Engineer: What surface of the target does this minibinder cover?

Analyst: It covers a patch of helices, strands and loops on a SnoaL-like domain-containing protein from Actinomycetes, where nonpolar side chains mix with charged and polar ones. All the structures and binding outcomes here are computed predictions, not measurements.

Engineer: The target sequence is: MTPEDTTAWSLARLNTSFFHHYDRREYDELLELFAPDALYEVHGRKLRGHAEIQDVLNARSGPEVTVRHLVANQHFHSIGDGTAQATVSLLAYGGPTPVDDGPALYPAANAGHIVELDDHYRLDNGHWRITHRAARPILAPAPDKTSSS

The 71-residue starting binder is: HEPIDVPIAESDIMSPYLVEAIKDRVEEVDEREGLKAGDKVYVDFEGFQYVFELTDKDFLKLLRMTYIKKQ

Predicted structure:
Amino acid sequence: MTPEDTTAWSLARLNTSFFHHYDRREYDELLELFAPDALYEVHGRKLRGHAEIQDVLNARSGPEVTVRHLVANQHFHSIGDGTAQATVSLLAYGGPTPVDDGPALYPAANAGHIVELDDHYRLDNGHWRITHRAARPILAPAPDKTSSS
Amino acid sequence: HEPIDVPIAESDIMSPYLVEAIKDRVEEVDEREGLKAGDKVYVDFEGFQYVFELTDKDFLKLLRMTYIKKQ
Repeated sequence: MTPEDTTAWSLARLNTSFFHHYDRREYDELLELFAPDALYEVHGRKLRGHAEIQDVLNARSGPEVTVRHLVANQHFHSIGDGTAQATVSLLAYGGPTPVDDGPALYPAANAGHIVELDDHYRLDNGHWRITHRAARPILAPAPDKTSSS
Repeated sequence: HEPIDVPIAESDIMSPYLVEAIKDRVEEVDEREGLKAGDKVYVDFEGFQYVFELTDKDFLKLLRMTYIKKQ
């Protein structure tokens, strides 16, 4: 396995861990995946460092909403000595957490919402961390002509 | 006119038409009553009720989604 292959595996695992923690609201674990000086661009805001990133995490819904992000198409297009860059795709769904054992029902009109991440990473003392993550909405569902109120 | 423009957290699980409905409702409430941190905004959209709270960091936080079952 080449050094570049080892880096790609480590970063792919970082991203699957990230969205595992993100969806389960495990924010201490999530923040450890950001460098202390990381820049997170989301919702038209630029958030720098763990304190500001914590503020956007605290604005997310609680367990009354079920959310899942699927990470796909992780393209590590630059790998240097202790650095890397990627474009990553996300597919996201959310709906009210059911009171029974069934799955959460989500609005059908929200299906197929795709976000891309433009990422930079740095190896800090044996641990890969995100130094810059910029989220861009790429695809969104069109209105459903069969919807009714 | 002076529209309130705050980011909607978790907009990645919402259609753009829902996002526009939320923004319209927020502007209506702000114009009528003034909107401040801690205030809640209710939006009914396509069979779901959404409840948002304006946080003290100027994000709209989704507190709850409820499926509105028709009889």

The first candidate is F59Y. The binder's strand residue Phe59 rests on target Arg45, Val56 and Ala59. True or false: predicted binding falls below that of the start.

Analyst: False; it is predicted to bind better and becomes the current lead. Tyr59 keeps those partners and adds target Asp55. Its hydroxyl may suit the charged rim of this patch.

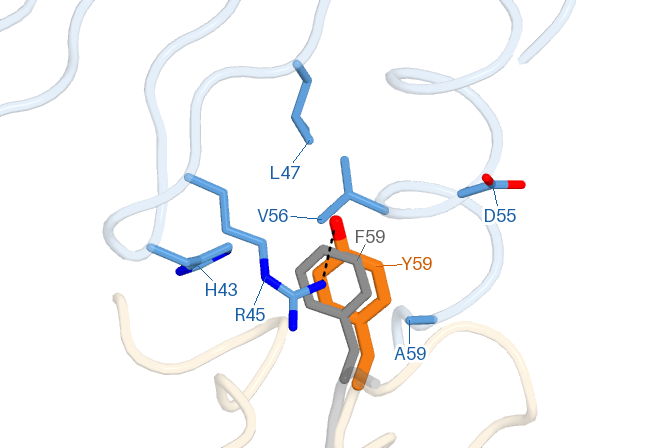
F59Y, with the old side chain gray, the new one orange, and target residues including Arg45, Asp55 and Val56 blue. Throughout, dashed lines are the polar contacts of just the one model drawn; only those that persist from model to model count as bonds in the text.

Engineer: I13K and M65N change the binder's loop residue Ile13, against target Val67, Ala92, Tyr93 and Gly94, and strand residue Met65, against target Val65, Gly94, Gly95, Pro96 and Pro107. Does this outperform the current lead?

Analyst: No, it is predicted to do far worse, and no reliable binding arrangement emerges. Polar side chains probably suit these nonpolar surfaces poorly, though neither change is isolated.

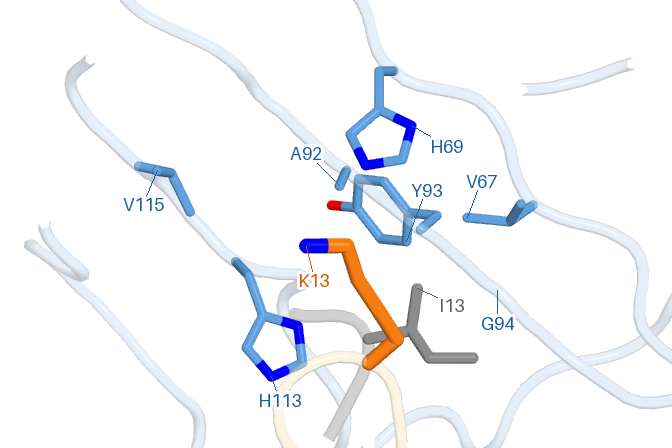
I13K beside target Val67, Ala92 and Tyr93.

Engineer: In the binder's loop, Glu10 forms a salt bridge with target Arg60 and hydrogen-bonds to Ser61, while Met14's backbone bonds to target His113. How does a candidate with E10D and M14S bind?

Analyst: More weakly than the current lead, in the prediction. Asp10 keeps the Ser61 bonds but loses Arg60, and Ser14 keeps the backbone bond. Either change could be responsible.

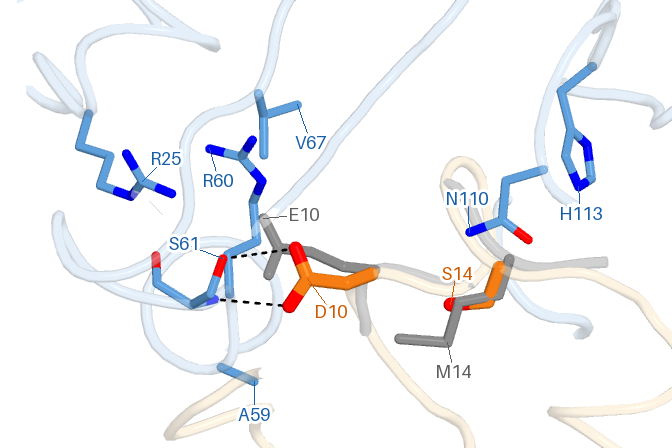
E10D and M14S near target Arg60, Ser61 and His113.

Engineer: P7T replaces a binder loop proline touching target His43 and Arg45, and Y59F removes the hydroxyl at position 59. True or false: predicted binding weakens.

Analyst: False; it is about the same, so the current lead stays. Phe59 keeps the tyrosine's partners, and Thr7 adds a hydrogen bond to target Arg45 while binder Asp58 loses its own. Gains and losses may cancel.

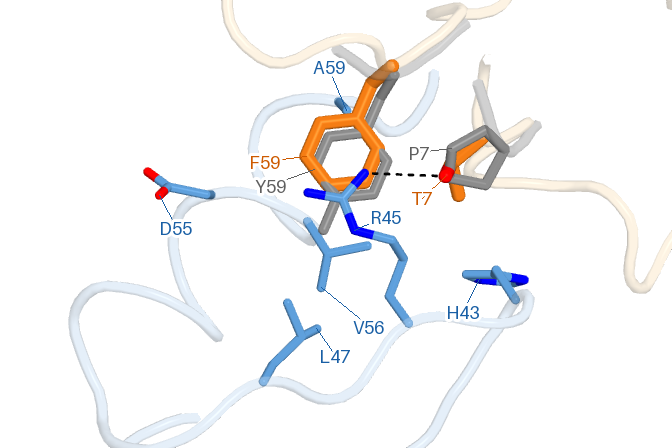
Y59F and P7T near target His43, Arg45 and Asp55.

Engineer: I13W enlarges binder Ile13, which sits on the target's Val67 patch and bonds through its backbone to Asn110. Does it beat the current lead?

Analyst: No, it is predicted to underperform. Trp13 reaches the same patch without the backbone bond, and binder Pro7 leaves target His43 and Arg45. The bulky ring probably displaces the loop.

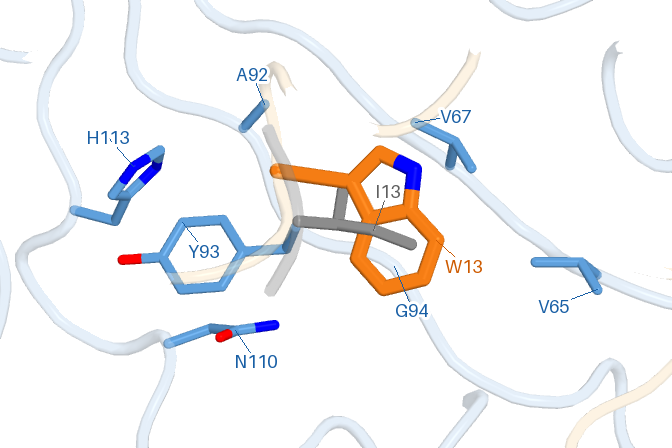
I13W among target Val67, Ala92, Tyr93 and Asn110.

Engineer: Now Y59F comes with E46Q. The binder's loop residue Glu46 hydrogen-bonds to target Ser147. Describe the binding against the current lead.

Analyst: It is modelled as weaker. Gln46 loses that bond and only grazes target Ala109 and Asp144, while Phe59 keeps its partners. The lost bond, the missing hydroxyl or both may matter.

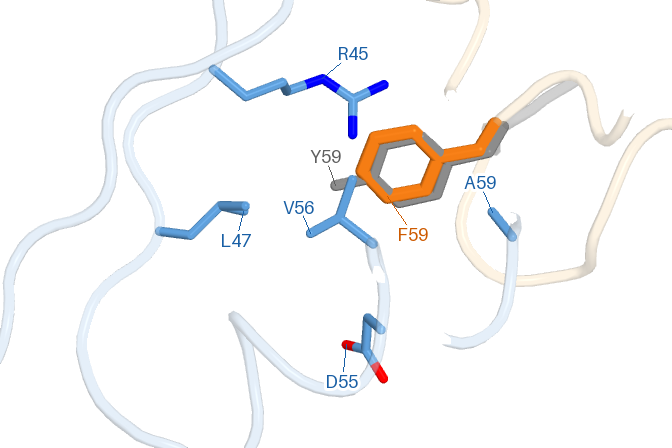
Y59F near target Arg45, Asp55 and Val56.

Engineer: F48Y and L62K alter binder strand residues: Phe48 lies on target Pro96, Tyr106 and Pro107, and Leu62 on target Ser61 and Val65. True or false: this binds less well than the current lead.

Analyst: True, far less well by prediction. Tyr48 loses Tyr106, and Lys62 finds no lasting partner. A charge is probably a poor replacement for leucine against valine, though Tyr48 may contribute.

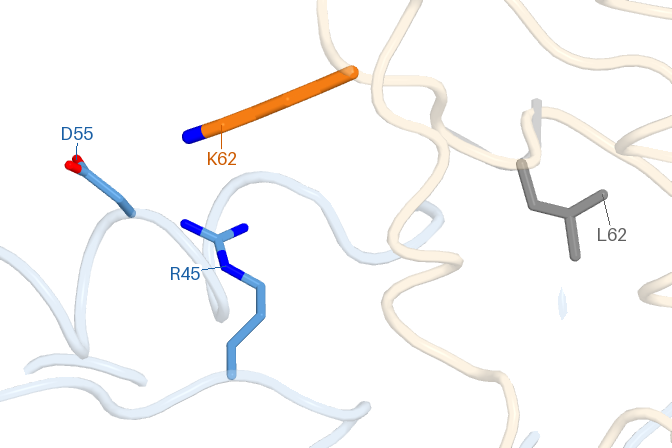
L62K near target Arg45 and Asp55, with the old binder laid onto the new pose.

Engineer: L62F changes that same leucine, and R64L changes binder Arg64, which only brushes target Val65. Does this pair outperform the current lead?

Analyst: No, its predicted binding is far worse, with no dependable placement to read contacts from. A rigid ring may fit poorly at position 62, but the changes cannot be separated.

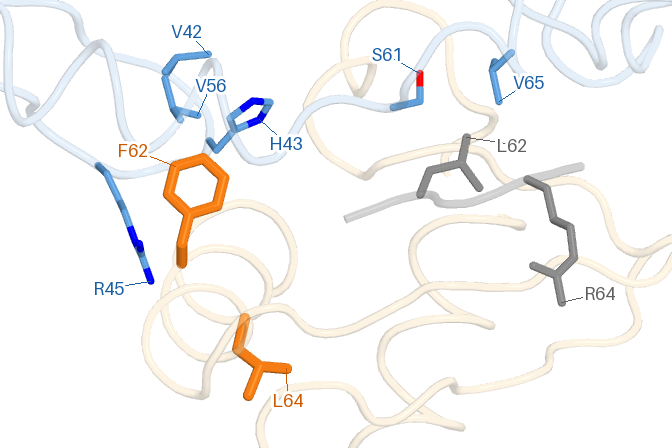
L62F and R64L laid onto the earlier design's pose, near target Ser61 and Val65.

Engineer: Take E10D with F48W, changing the binder's glutamate at target Arg60 and Ser61 and its ring at target Pro96, Tyr106 and Pro107. How does binding compare?

Analyst: It is predicted to be tighter, and both changes join the current lead. Asp10 holds Ser61 without the salt bridge, and Trp48 keeps the old ring's partners. A broader ring may cover the prolines better, though neither change is tested alone.

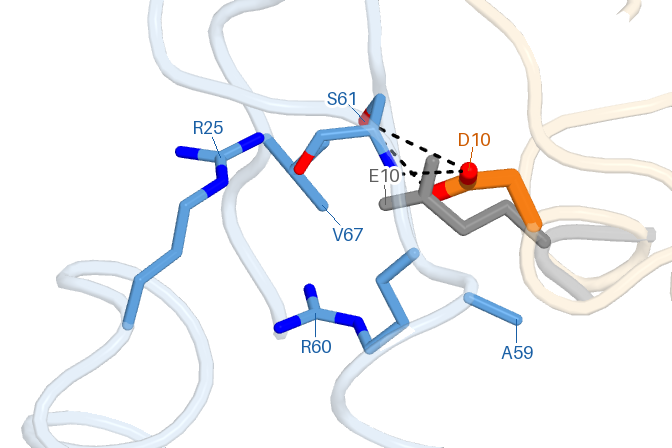
E10D beside target Arg60 and Ser61.

Engineer: Next are E46D and D58G. Binder Glu46 now just skims target Ala109, and strand residue Asp58 bonds through its backbone to target Arg45. True or false: predicted binding drops.

Analyst: False; it holds about level, and neither change is kept. Asp46 stays peripheral and Gly58 only grazes Arg45, suggesting that this backbone bond is dispensable.

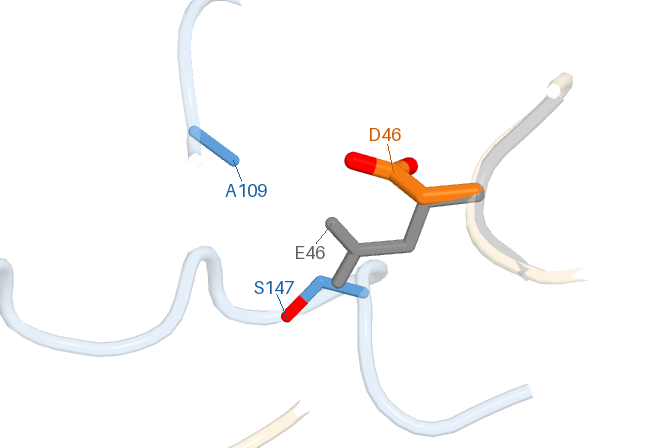
E46D near target Ala109 and Ser147.

Engineer: D10H and M14H replace binder Asp10, bonded to target Ser61, and Met14, now lightly touching target Asn110 and His113. Do they improve on the current lead?

Analyst: No, the prediction is far worse. His10 has no stable contact, His14 settles against target Ala92 and His113, and the binder shifts, its Ala9 leaving target His43, Ala59 and Arg60. The histidines may together pull the loop out of register.

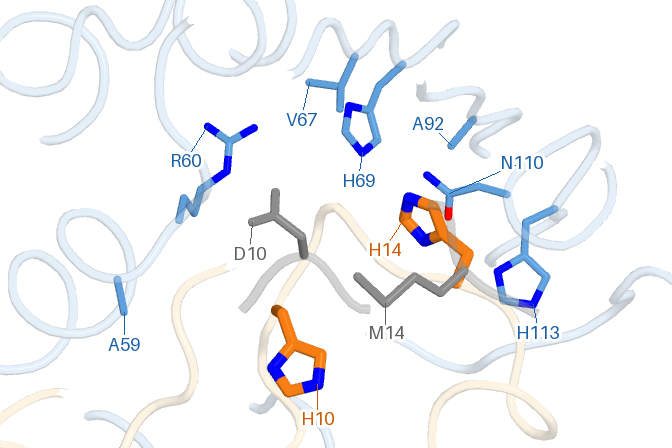
D10H and M14H near target Arg60, Ala92 and His113.

Engineer: D10V and M65W change that binder aspartate and the methionine lying across target Val65, Pro96 and Pro107. Describe this candidate's binding.

Analyst: It is expected to be far weaker than the current lead's. Val10 touches target Arg60 but loses the Ser61 bonds, while Trp65 keeps the methionine's partners. Valine's lack of a polar group is a plausible cause, as is tryptophan's bulk.

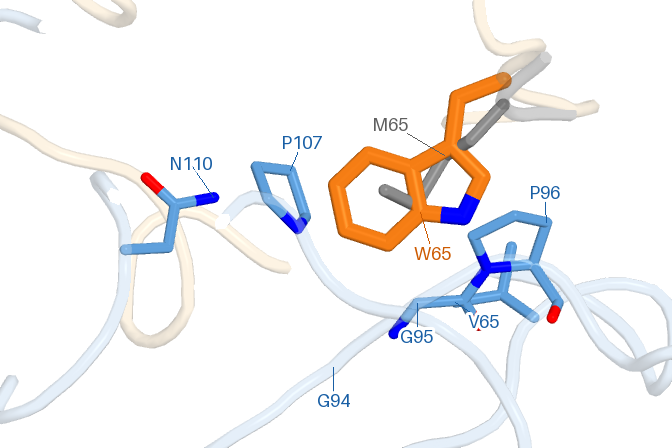
M65W against target Val65, Pro96 and Pro107.

Engineer: The binder's loop residue Ser11 hydrogen-bonds to target His43, and its helix residue Tyr17 rests on target Pro143. True or false: S11D with Y17F weakens binding.

Analyst: False; it is predicted to bind about as well, and the current lead stands. Asp11 keeps the bond, and Phe17 touches target Ala142 and Pro143. Each seems to preserve the relevant chemistry.

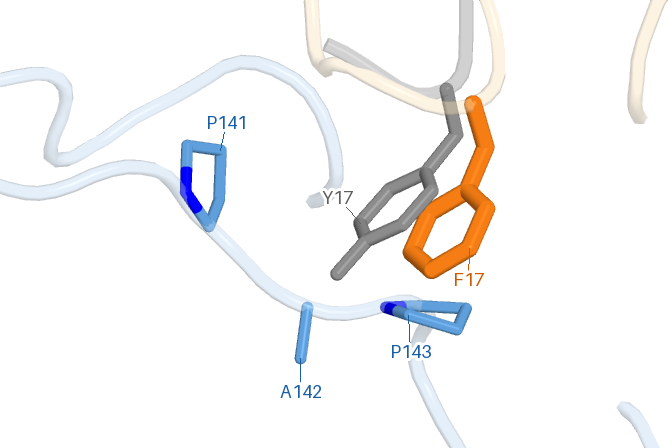
Y17F beside target Pro141, Ala142 and Pro143.

Engineer: D10Q and Y59F change the binder's partner for target Ser61 and its ring beside target Arg45. Does this candidate outperform the current lead?

Analyst: No, it is computed to underperform. Gln10 still bonds to Ser61, but Phe59 loses Arg45. That loss or the longer, neutral side chain at position 10 may be the cost.

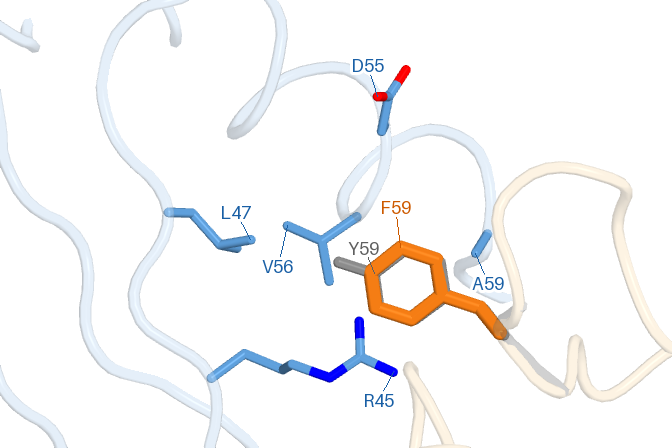
Y59F among target Arg45, Asp55, Val56 and Ala59.

Engineer: I8V and E46D affect binder loop residues that merely brush target His43 and Ala109, respectively. How does binding compare?

Analyst: It is predicted to match the current lead, which stays. Val8 and Asp46 remain just as marginal, probably explaining why shortening them matters little.

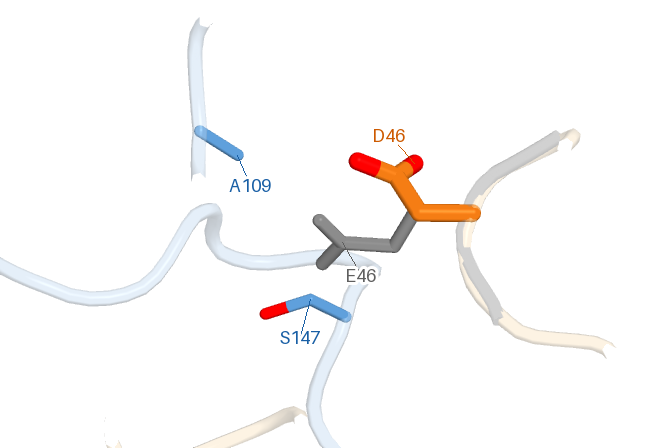
E46D beside target Ala109 and Ser147.

Engineer: P7A and K69G also affect binder loops. Pro7 lies against target Arg45, and Lys69 has no consistent target partner. True or false: predicted binding suffers.

Analyst: False; it is predicted to improve, and this becomes the current lead. Ala7 stays on Arg45, and Gly69 remains unengaged. Backbone hydrogen bonds appear from binder Asp5 to target Arg45 and from binder Asp12 to target His113. Removing proline may let the loop settle, but K69G could contribute.

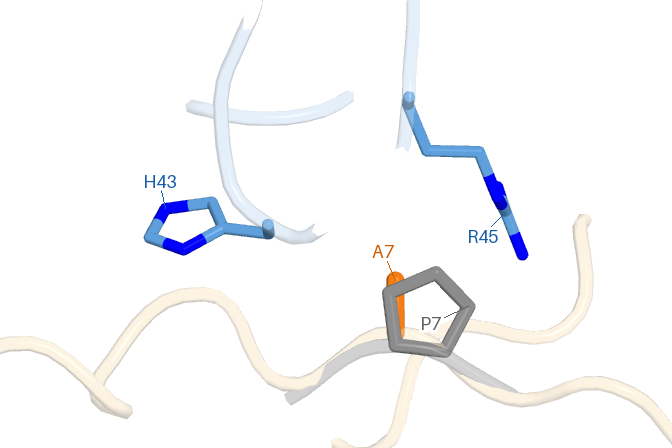
P7A near target His43 and Arg45.

Engineer: The binder's helix residue Leu18 grazes target Asn110, and its strand residue Leu63 grazes target Glu64. Does L18P with L63R beat the current lead?

Analyst: No, it is modelled to bind worse. Both contacts stay faint, but binder Asp12, Tyr17 and Tyr50 lose hydrogen bonds to target His113, Pro141 and Asn110, respectively. Proline may distort the helix, though its effect is not isolated.

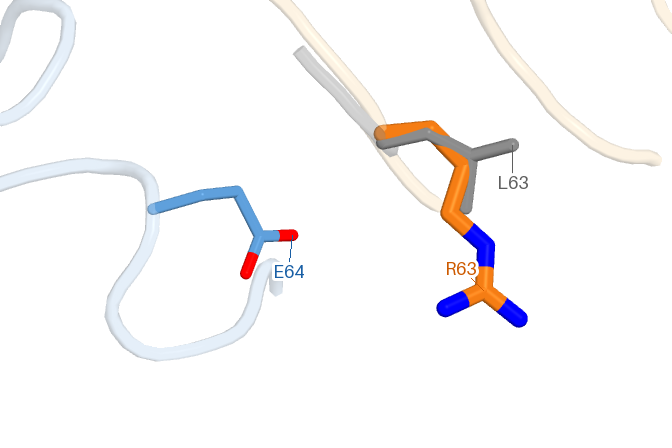
L63R beside target Glu64.

Engineer: V6W changes a binder loop residue skimming target Arg45. K61V changes a strand lysine that touches target Ala59 and Arg60 and bonds to Asn58's backbone. Describe the binding.

Analyst: It is predicted to be about equal, so the current lead remains. Trp6 hardly engages and Val61 keeps only Ala59. Binder Asp10 picks up target Arg60, perhaps compensating.

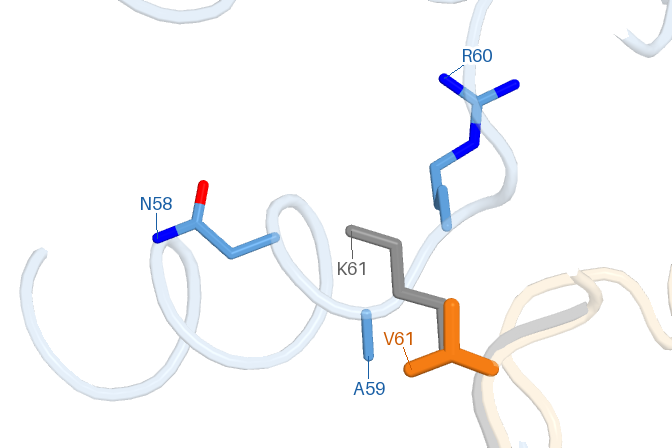
K61V near target Asn58, Ala59 and Arg60.

Engineer: In the binder's loop, Asp5 bonds through its backbone to target Arg45, and Asp10 bonds to target Ser61. True or false: D5Q with D10H binds less well.

Analyst: True, according to the prediction. Gln5 loses its bond. His10 keeps the Ser61 bonds, but binder Lys61 loses its bond to target Asn58 and binder Leu62 leaves Ser61. Histidine may crowd this corner, although D5Q could share the blame.

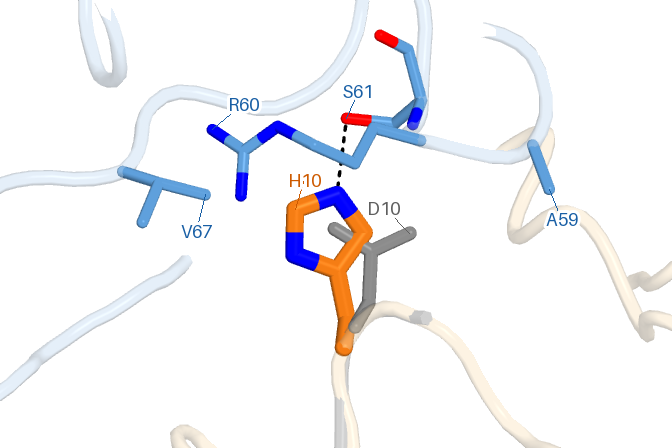
D10H beside target Ala59, Arg60 and Ser61.

Engineer: Which candidate ranks best overall?

Analyst: The one carrying P7A, E10D, F48W, F59Y and K69G. It is predicted to bind far better than the start, with a confidently modelled interface. Its sequence is: HEPIDVAIADSDIMSPYLVEAIKDRVEEVDEREGLKAGDKVYVDFEGWQYVFELTDKDYLKLLRMTYIGKQ

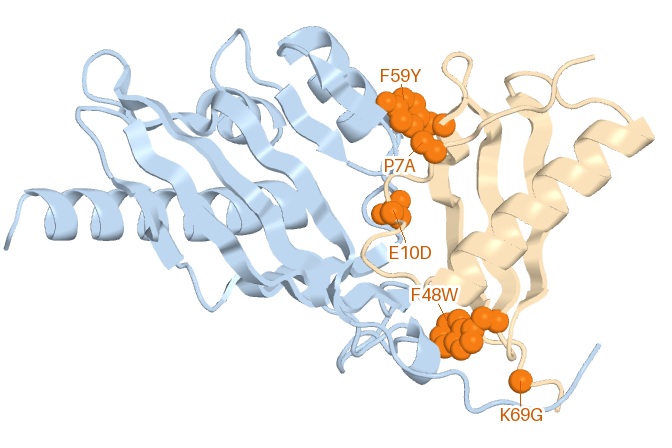
The final complex, with the target pale blue, the binder pale orange and side chains that differ from the start as orange spheres.

Engineer: What does this target want from a binder?

Analyst: The predictions favor nonpolar side chains of moderate size at binder positions 13, 62 and 65: isoleucine on target Val67 and Ala92, leucine on target Val65, and methionine reaching target Pro96 and Pro107. They favor aromatic rings alongside, with binder Tyr59 by target Arg45 and Asp55 and binder Trp48 over those prolines. Of the retained changes, only F59Y shows its benefit alone.

In the binder's loop, they favor a short hydrogen-bonding aspartate at 10 for target Ser61, alanine at 7, and a backbone able to bond to target His43, Arg45, Asn110 and His113. Binder positions 6, 8, 11, 17, 58 and 61 appear to tolerate the changes tried.

They disfavor tryptophan at 13. With less certainty, since these come in pairs, they also argue against lysine at 13, lysine or phenylalanine at 62, asparagine or tryptophan at 65, histidine, valine or glutamine at 10, and proline in the helix at 18.